Sequence changes in a minibinder against a DUF971 domain-containing protein

The target is a DUF971 domain-containing protein from Hyphomicrobiales.

Target sequence: MTPLQLTLKPERRTLAITWDGGDISLIPASVLRRRSRDAEVLRASLDGRDENFDNVQVADIEPIGSYGIRLVFSDGHDRGIYPWQYLREIADSLA

Starting binder sequence: QPLSALLFKENGELIIRAVPVEKPLPLPEEVIERGKSKDPDNYGARLAYRMKKEGKPPEPEFMVKEIRKVN

All structures and binding effects described here are computed, and none has been measured.

Round 1 changes the binder with I15V, V21A and E59A, and predicted binding stays about the same. On the binder's first strand, V15 keeps the contact isoleucine makes with target Q5 and adds one with T7. Loop position 21 has no lasting target contact either way, and A59 only grazes target T2. The starting design remains the best design so far.

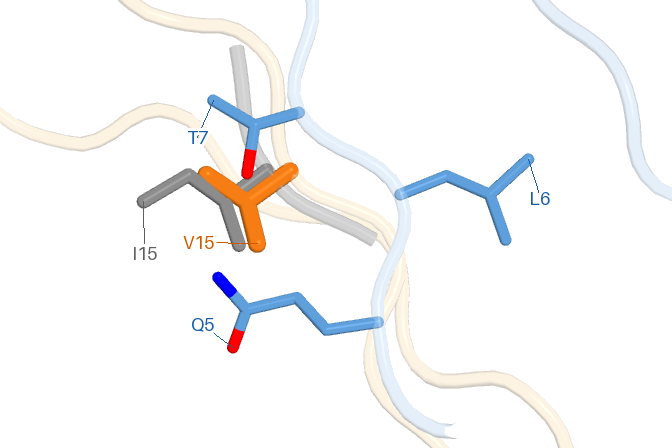
Binder change I15V beside target Q5, L6 and T7, with the old side chain gray, the new one orange and target residues blue. In every panel, a dashed line is a polar contact in that particular model; a bond that most other predictions lack is treated as absent in the text.

Round 2 tries A18G, N42T and E59S, which together are predicted to bind much more weakly. In the starting design, binder A18 packs against target L4 and pairs with its backbone, while binder N42 hydrogen-bonds to target R79. The variant cannot be placed reliably on the target. Glycine may loosen the strand and threonine may miss R79, but their effects cannot be separated.

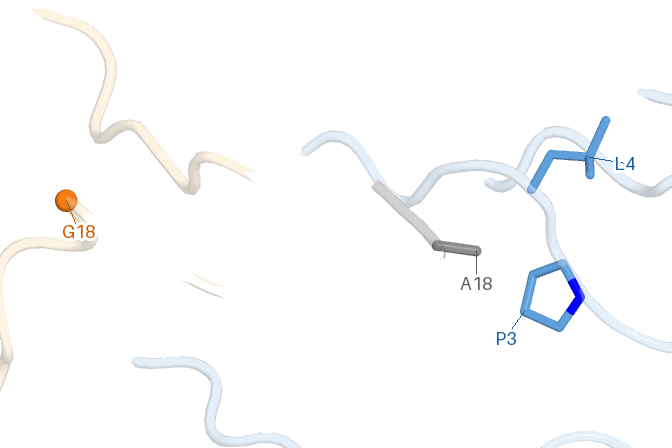
A18G near target P3 and L4, with the variant overlaid on the earlier pose.

With L14Q, L25F and A48T, round 3 is far less likely to bind, by the model. Binder L14 normally pairs with the backbone of target L8 and rests against L8 and I61, a greasy patch that probably suits polar glutamine poorly. The other changes enlarge L25, which sits on target G65 and S66, and helix residue A48, close to target Y67 and P83. No dependable pose emerges.

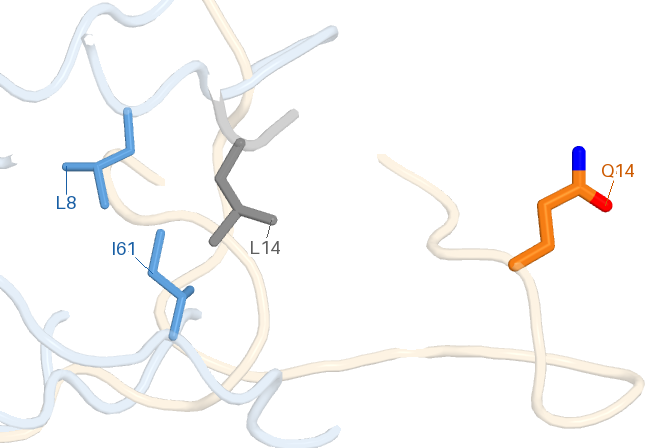
L14Q by target L8 and I61, with the variant overlaid on the earlier pose.

Round 4 combines A18G, L25H, N42S and P60I, and the set is computed to be unfavorable. It alters the binder residues that meet target L4, the G65–S66 loop and R79, along with P60, which has no lasting contact. The binding mode becomes uncertain, so no single change can be blamed.

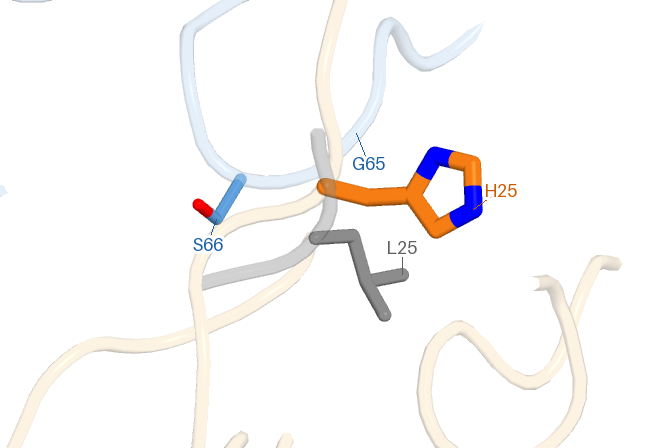
L25H next to target G65 and S66.

In round 5, E59P alone leaves predicted binding essentially unchanged. The glutamate in this binder loop has no persistent target partner, and proline just brushes target T2. Little is lost or gained, and the starting design is kept.

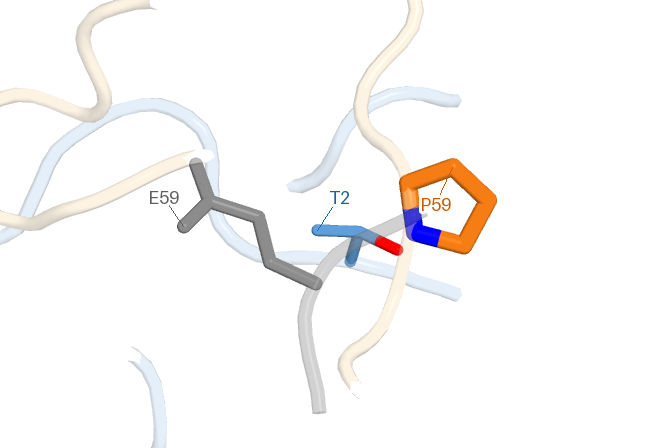
E59P near target T2, with the old binder overlaid on the new pose.

The changes in round 6 are I15G, P26L, P40E and Y43D, computed to be strongly unfavorable. Before them, binder Y43 lies against target R37, D38 and Y86, P40 against V41, and I15 against Q5, while P26 skims G65 and Y67. Aspartate gives up the tyrosine ring and could bring a negative charge near D38, and glycine removes a strand side chain. Either might hurt, but there is no trustworthy pose to check.

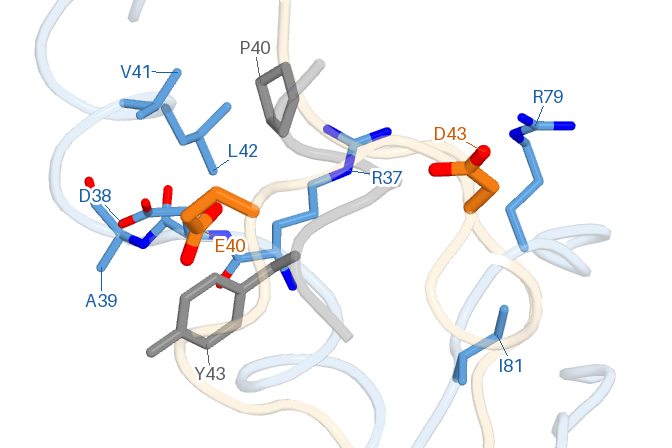
Y43D and P40E, overlaid on the earlier pose, with target R37, D38, A39, V41, L42, R79 and I81.

Round 7 introduces N11L, I16S, L27I and A45L, and the variant is predicted to bind far more weakly. Binder I16 pairs with the backbone of target L6 and covers I61, and small, polar serine would plausibly leave that surface bare. Binder L27 normally leans on target Y67, while N11 and A45 lightly touch P10 and I81, respectively. The variant's placement is unresolved.

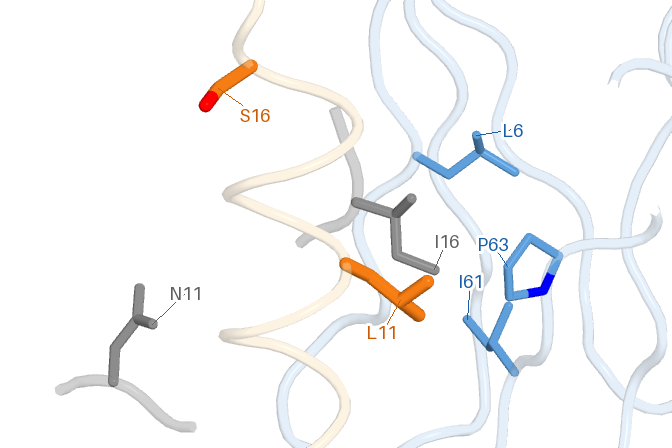
I16S and N11L, overlaid on the earlier pose, with target L6, I61 and P63.

Round 8 brings G12T, D41E, E59P and E61V, and this design is predicted to bind much more tightly. The pose shifts. Where binder G12 only skims the target, T12 forms hydrogen bonds with target R12, including through backbone. Binder position 41 trades its salt bridge with target R37 and its contact with R79 for a hydrogen bond to H77. Binder P59 now rests on target T2 and W84, and V61 makes a backbone hydrogen bond to target S66 that E61 lacks. Binder L14 also reaches target D60, and M63 reaches P63 and W84.

Since E59P does little alone, the predicted gain probably needs at least one of the other changes. All four are carried forward in the new best design so far.

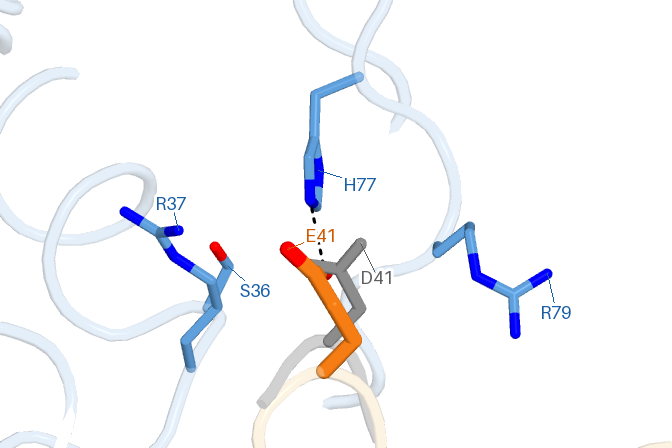
D41E among target S36, R37, H77 and R79.

Round 9 makes the single change R34L, which is computed to be favorable. R34, in the binder's first helix, hydrogen-bonds to the backbone of target R79 and packs against it, but this holds two positive charges close together. Leucine keeps no lasting target contact, so relief of repulsion is a likely explanation. Elsewhere, binder V31 gains target I81 and E41 gains a hydrogen bond to S36, while binder K52 leaves Y67. Giving up a hydrogen bond can evidently pay when it comes with a like charge. R34L joins the best design so far.

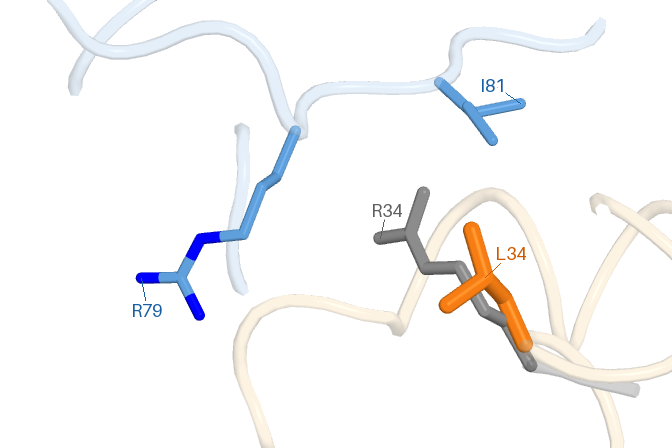
R34L near target R79 and I81.

Round 10 tests L14Q, P24K, A48S and V61A, which make binding far less likely, by the model. Glutamine again replaces the leucine lying on target L8 and I61, and alanine trims the binder residue that bonds to target S66 through backbone. Binder P24 and A48 have only glancing contacts to lose. As in round 3, no reliable pose is found, which casts suspicion on L14Q without isolating it.

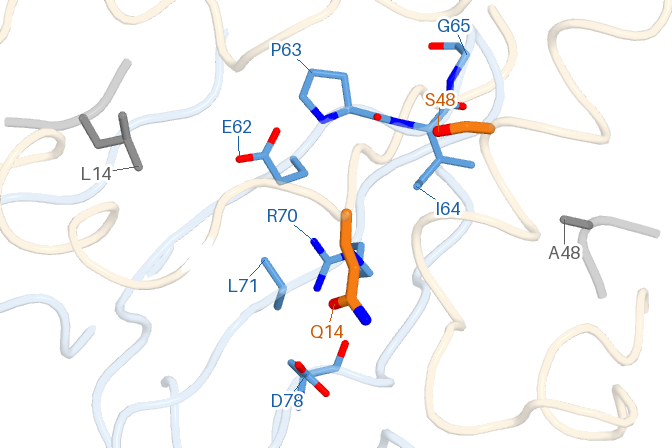
L14Q and A48S, overlaid on the earlier pose, with target E62, P63, I64, G65, R70, L71 and D78.

P24A, E41R and P58A, in round 11, are predicted to bind much more weakly. In the best design so far, binder E41 hydrogen-bonds to target S36 and H77, touches R79 and forms a salt bridge with R37. Arginine loses all of this and lies against target D38 and A39 instead, and binder Y43 loses D38. Both new alanines keep the target partners of the prolines they replace. Charge reversal beside two target arginines is thus the likeliest cause, though the loops may also become looser.

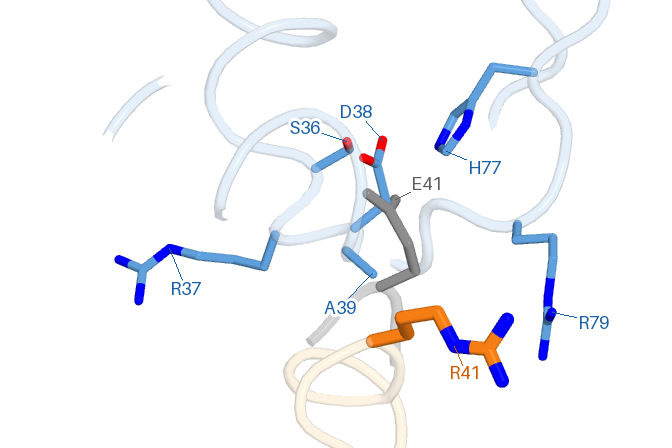
E41R with target S36, R37, D38, A39, H77 and R79.

Round 12 applies K9R, E13N, L27H and P58Y, a combination computed to be highly unfavorable. Binder K9 has no steady partner, but binder E13 lies against the target's K9, and asparagine removes a complementary charge there. Binder L27 and P58 both sit on target Y67, where a polar histidine or bulky tyrosine may fit badly. Without a convincing pose, these remain guesses.

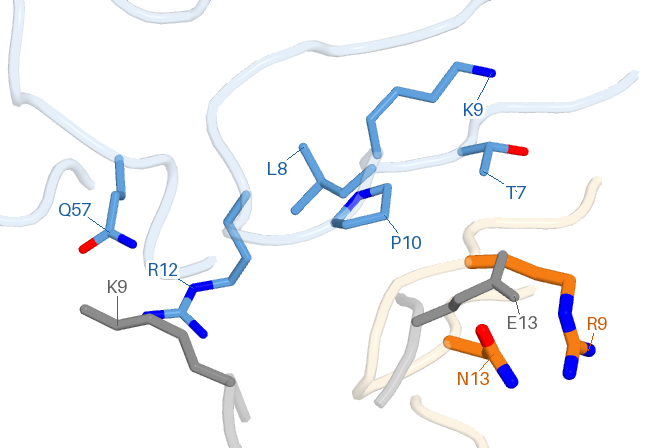
E13N and K9R with target T7, L8, K9, P10, R12 and Q57.

In round 13, L25G by itself is predicted to bind far more weakly. Binder L25 packs against target G65 and pairs with the backbone of S66. Glycine retains a backbone hydrogen bond to S66 but loses the packing and the backbone-to-backbone bond, and a new contact between binder L7 and target D60 does not compensate. Leucine probably both fills this space and holds its loop in shape. The earlier phenylalanine and histidine variants also fare poorly, although alongside other changes.

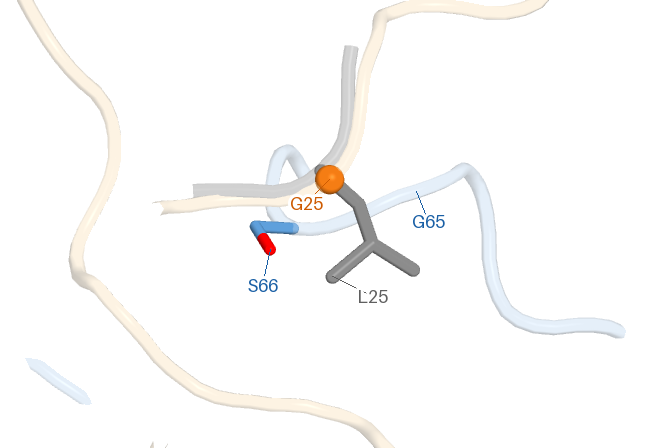
L25G beside target G65 and S66.

Round 14 puts L25G together with L34W, K52W and P59A, and the result is much less likely to bind, by the model. The tryptophans enter binder helix positions with little or no target contact, and alanine replaces the proline on target T2 and W84. The pose is uncertain. L25G could account for the outcome alone, so little can be learned about the rest.

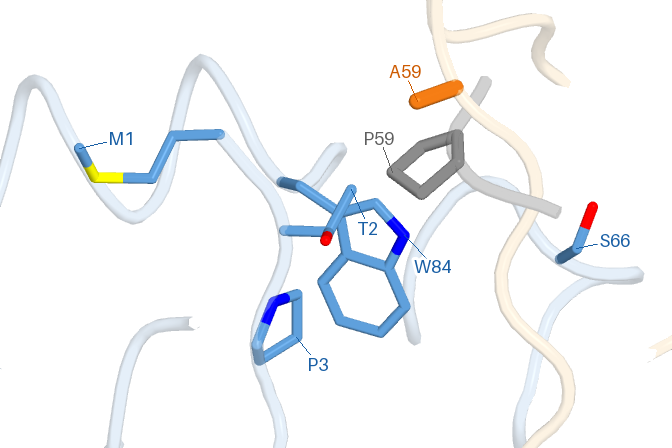
P59A with target M1, T2, P3, S66 and W84.

For round 15, the changes I15L, G44L and L47F are computed to be very unfavorable. Binder I15 rests on target Q5, while in the second helix G44 lies just off target I81 and P83, and L47 meets Y86. Enlarging both helix residues could push the helix away from the target, but the model offers no firm pose to confirm crowding.

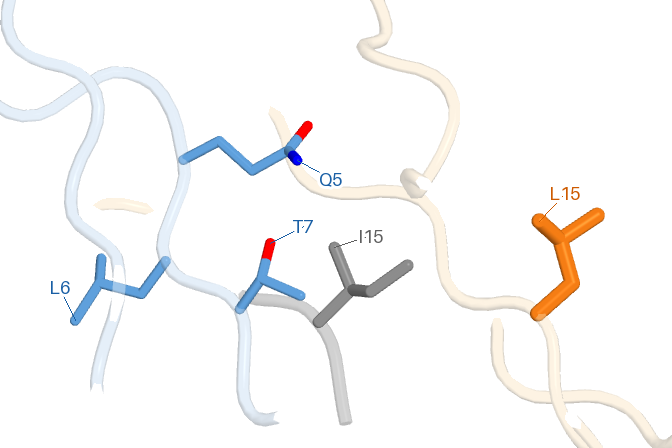
I15L by target Q5, L6 and T7, with the variant overlaid on the earlier pose.

Round 16 substitutes A18Y, A48V and M51F, and this variant is predicted to bind much more weakly. Binder Y18 keeps the backbone pairing with target L4, but its packing moves from L4 to T2, P3 and W84. Binder F51 lies on target G65 and S66, whereas methionine meets Y67, and V48 loses alanine's faint contacts. The pose shifts, and binder L25 loses its hold on G65 and S66. The added bulk seems to displace this anchor, outweighing new contacts from binder L7 and Y49.

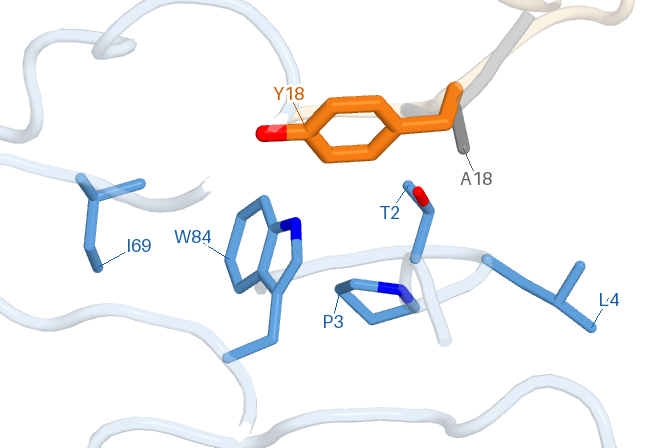
A18Y with target T2, P3, L4, I69 and W84.

With F8K, A18Q and P59E, round 17 is computed to be unfavorable. Binder Q18 preserves the contacts with target L4 and adds a hydrogen bond to the backbone of P3, and position 8 has no steady partner before or after. Binder E59, however, only grazes target T2 and S66 where proline rests on T2 and W84, and binder K65 loses its salt bridge with target E62. These losses may outweigh the extra bond and the new contacts of binder I16 and V61.

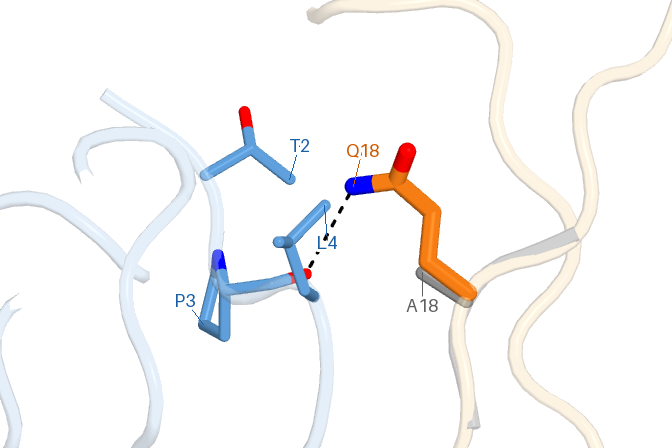
A18Q beside target T2, P3 and L4.

Round 18 changes only V70L, with no appreciable effect on predicted binding. Both side chains at this binder loop position lie against target P10, so the extra carbon appears to add little. The change is not kept.

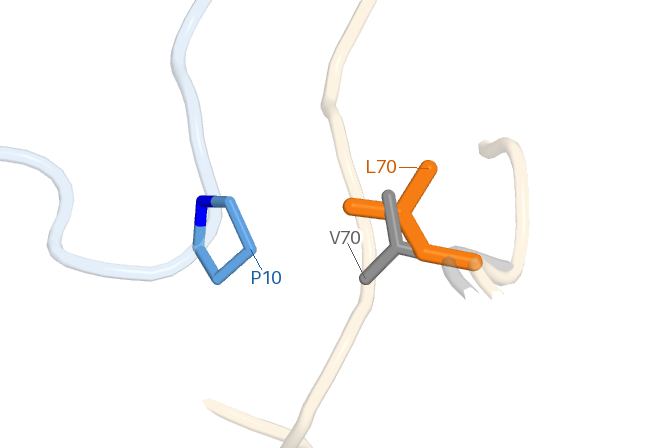
V70L next to target P10.

Round 19 makes I16L, E41D and F62R, and the design is predicted to bind more tightly. Binder L16 keeps isoleucine's backbone pairing with target L6 and its packing on L6 and I61, and extends to P63. D41, the starting residue restored, gives up the hydrogen bonds to target S36 and H77 but keeps the R37 salt bridge and touches H77 and R79. Binder R62 brushes target S66, where phenylalanine has no lasting contact, and binder L14 gains target R12. Fuller hydrophobic coverage by L16 is a plausible contributor, though no change is isolated. All three are kept.

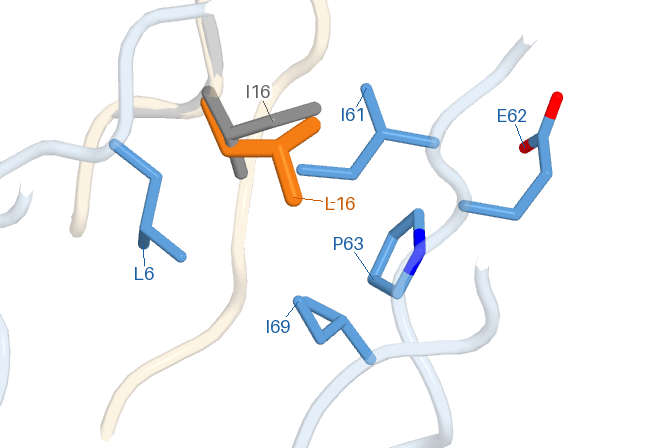
I16L with target L6, I61, E62, P63 and I69.

This design is the best overall. It carries G12T, I16L, R34L, E59P, E61V and F62R, has a confidently modelled interface, and is predicted to bind much more tightly than the starting design.

Final binder sequence: QPLSALLFKENTELILRAVPVEKPLPLPEEVIELGKSKDPDNYGARLAYRMKKEGKPPPPVRMVKEIRKVN

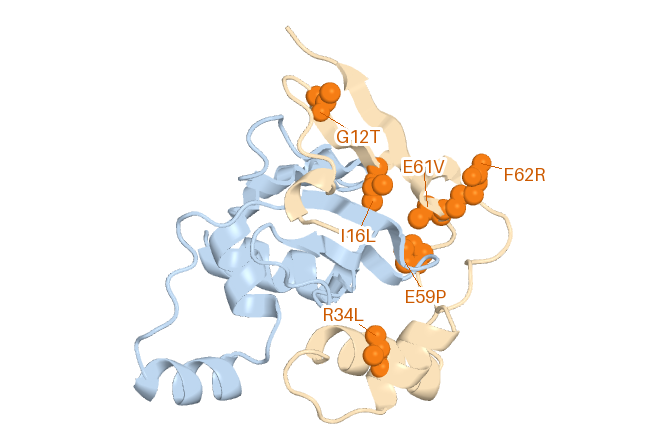
The final complex, with the target pale blue, the binder pale orange and side chains that differ from the start as orange spheres.

The predictions favor a binder strand that pairs with the backbone of target L4, L6 and L8. Along it, they favor aliphatic residues at binder 14 and 16 to cover target L6, L8, I61 and P63, alanine at 18, and threonine at 12 to bond with target R12. Binder L25 anchors the target's G65–S66 loop and has the clearest individual support. Nearby, the favored design sets binder L27, M51 and P58 against target Y67, P59 and M63 against W84, and Y43 and L47 against Y86.

Around target R37 and R79, the predictions favor an acidic residue at binder 41, an uncharged one at 34, and N42 as a hydrogen-bond partner. They argue against positive charge near these arginines and against glycine at 25. With less certainty, because the changes come in groups, they also disfavor polar residues at 14 and 16, glycine in the pairing strand, and added bulk at 18 or on the target-facing side of the second helix.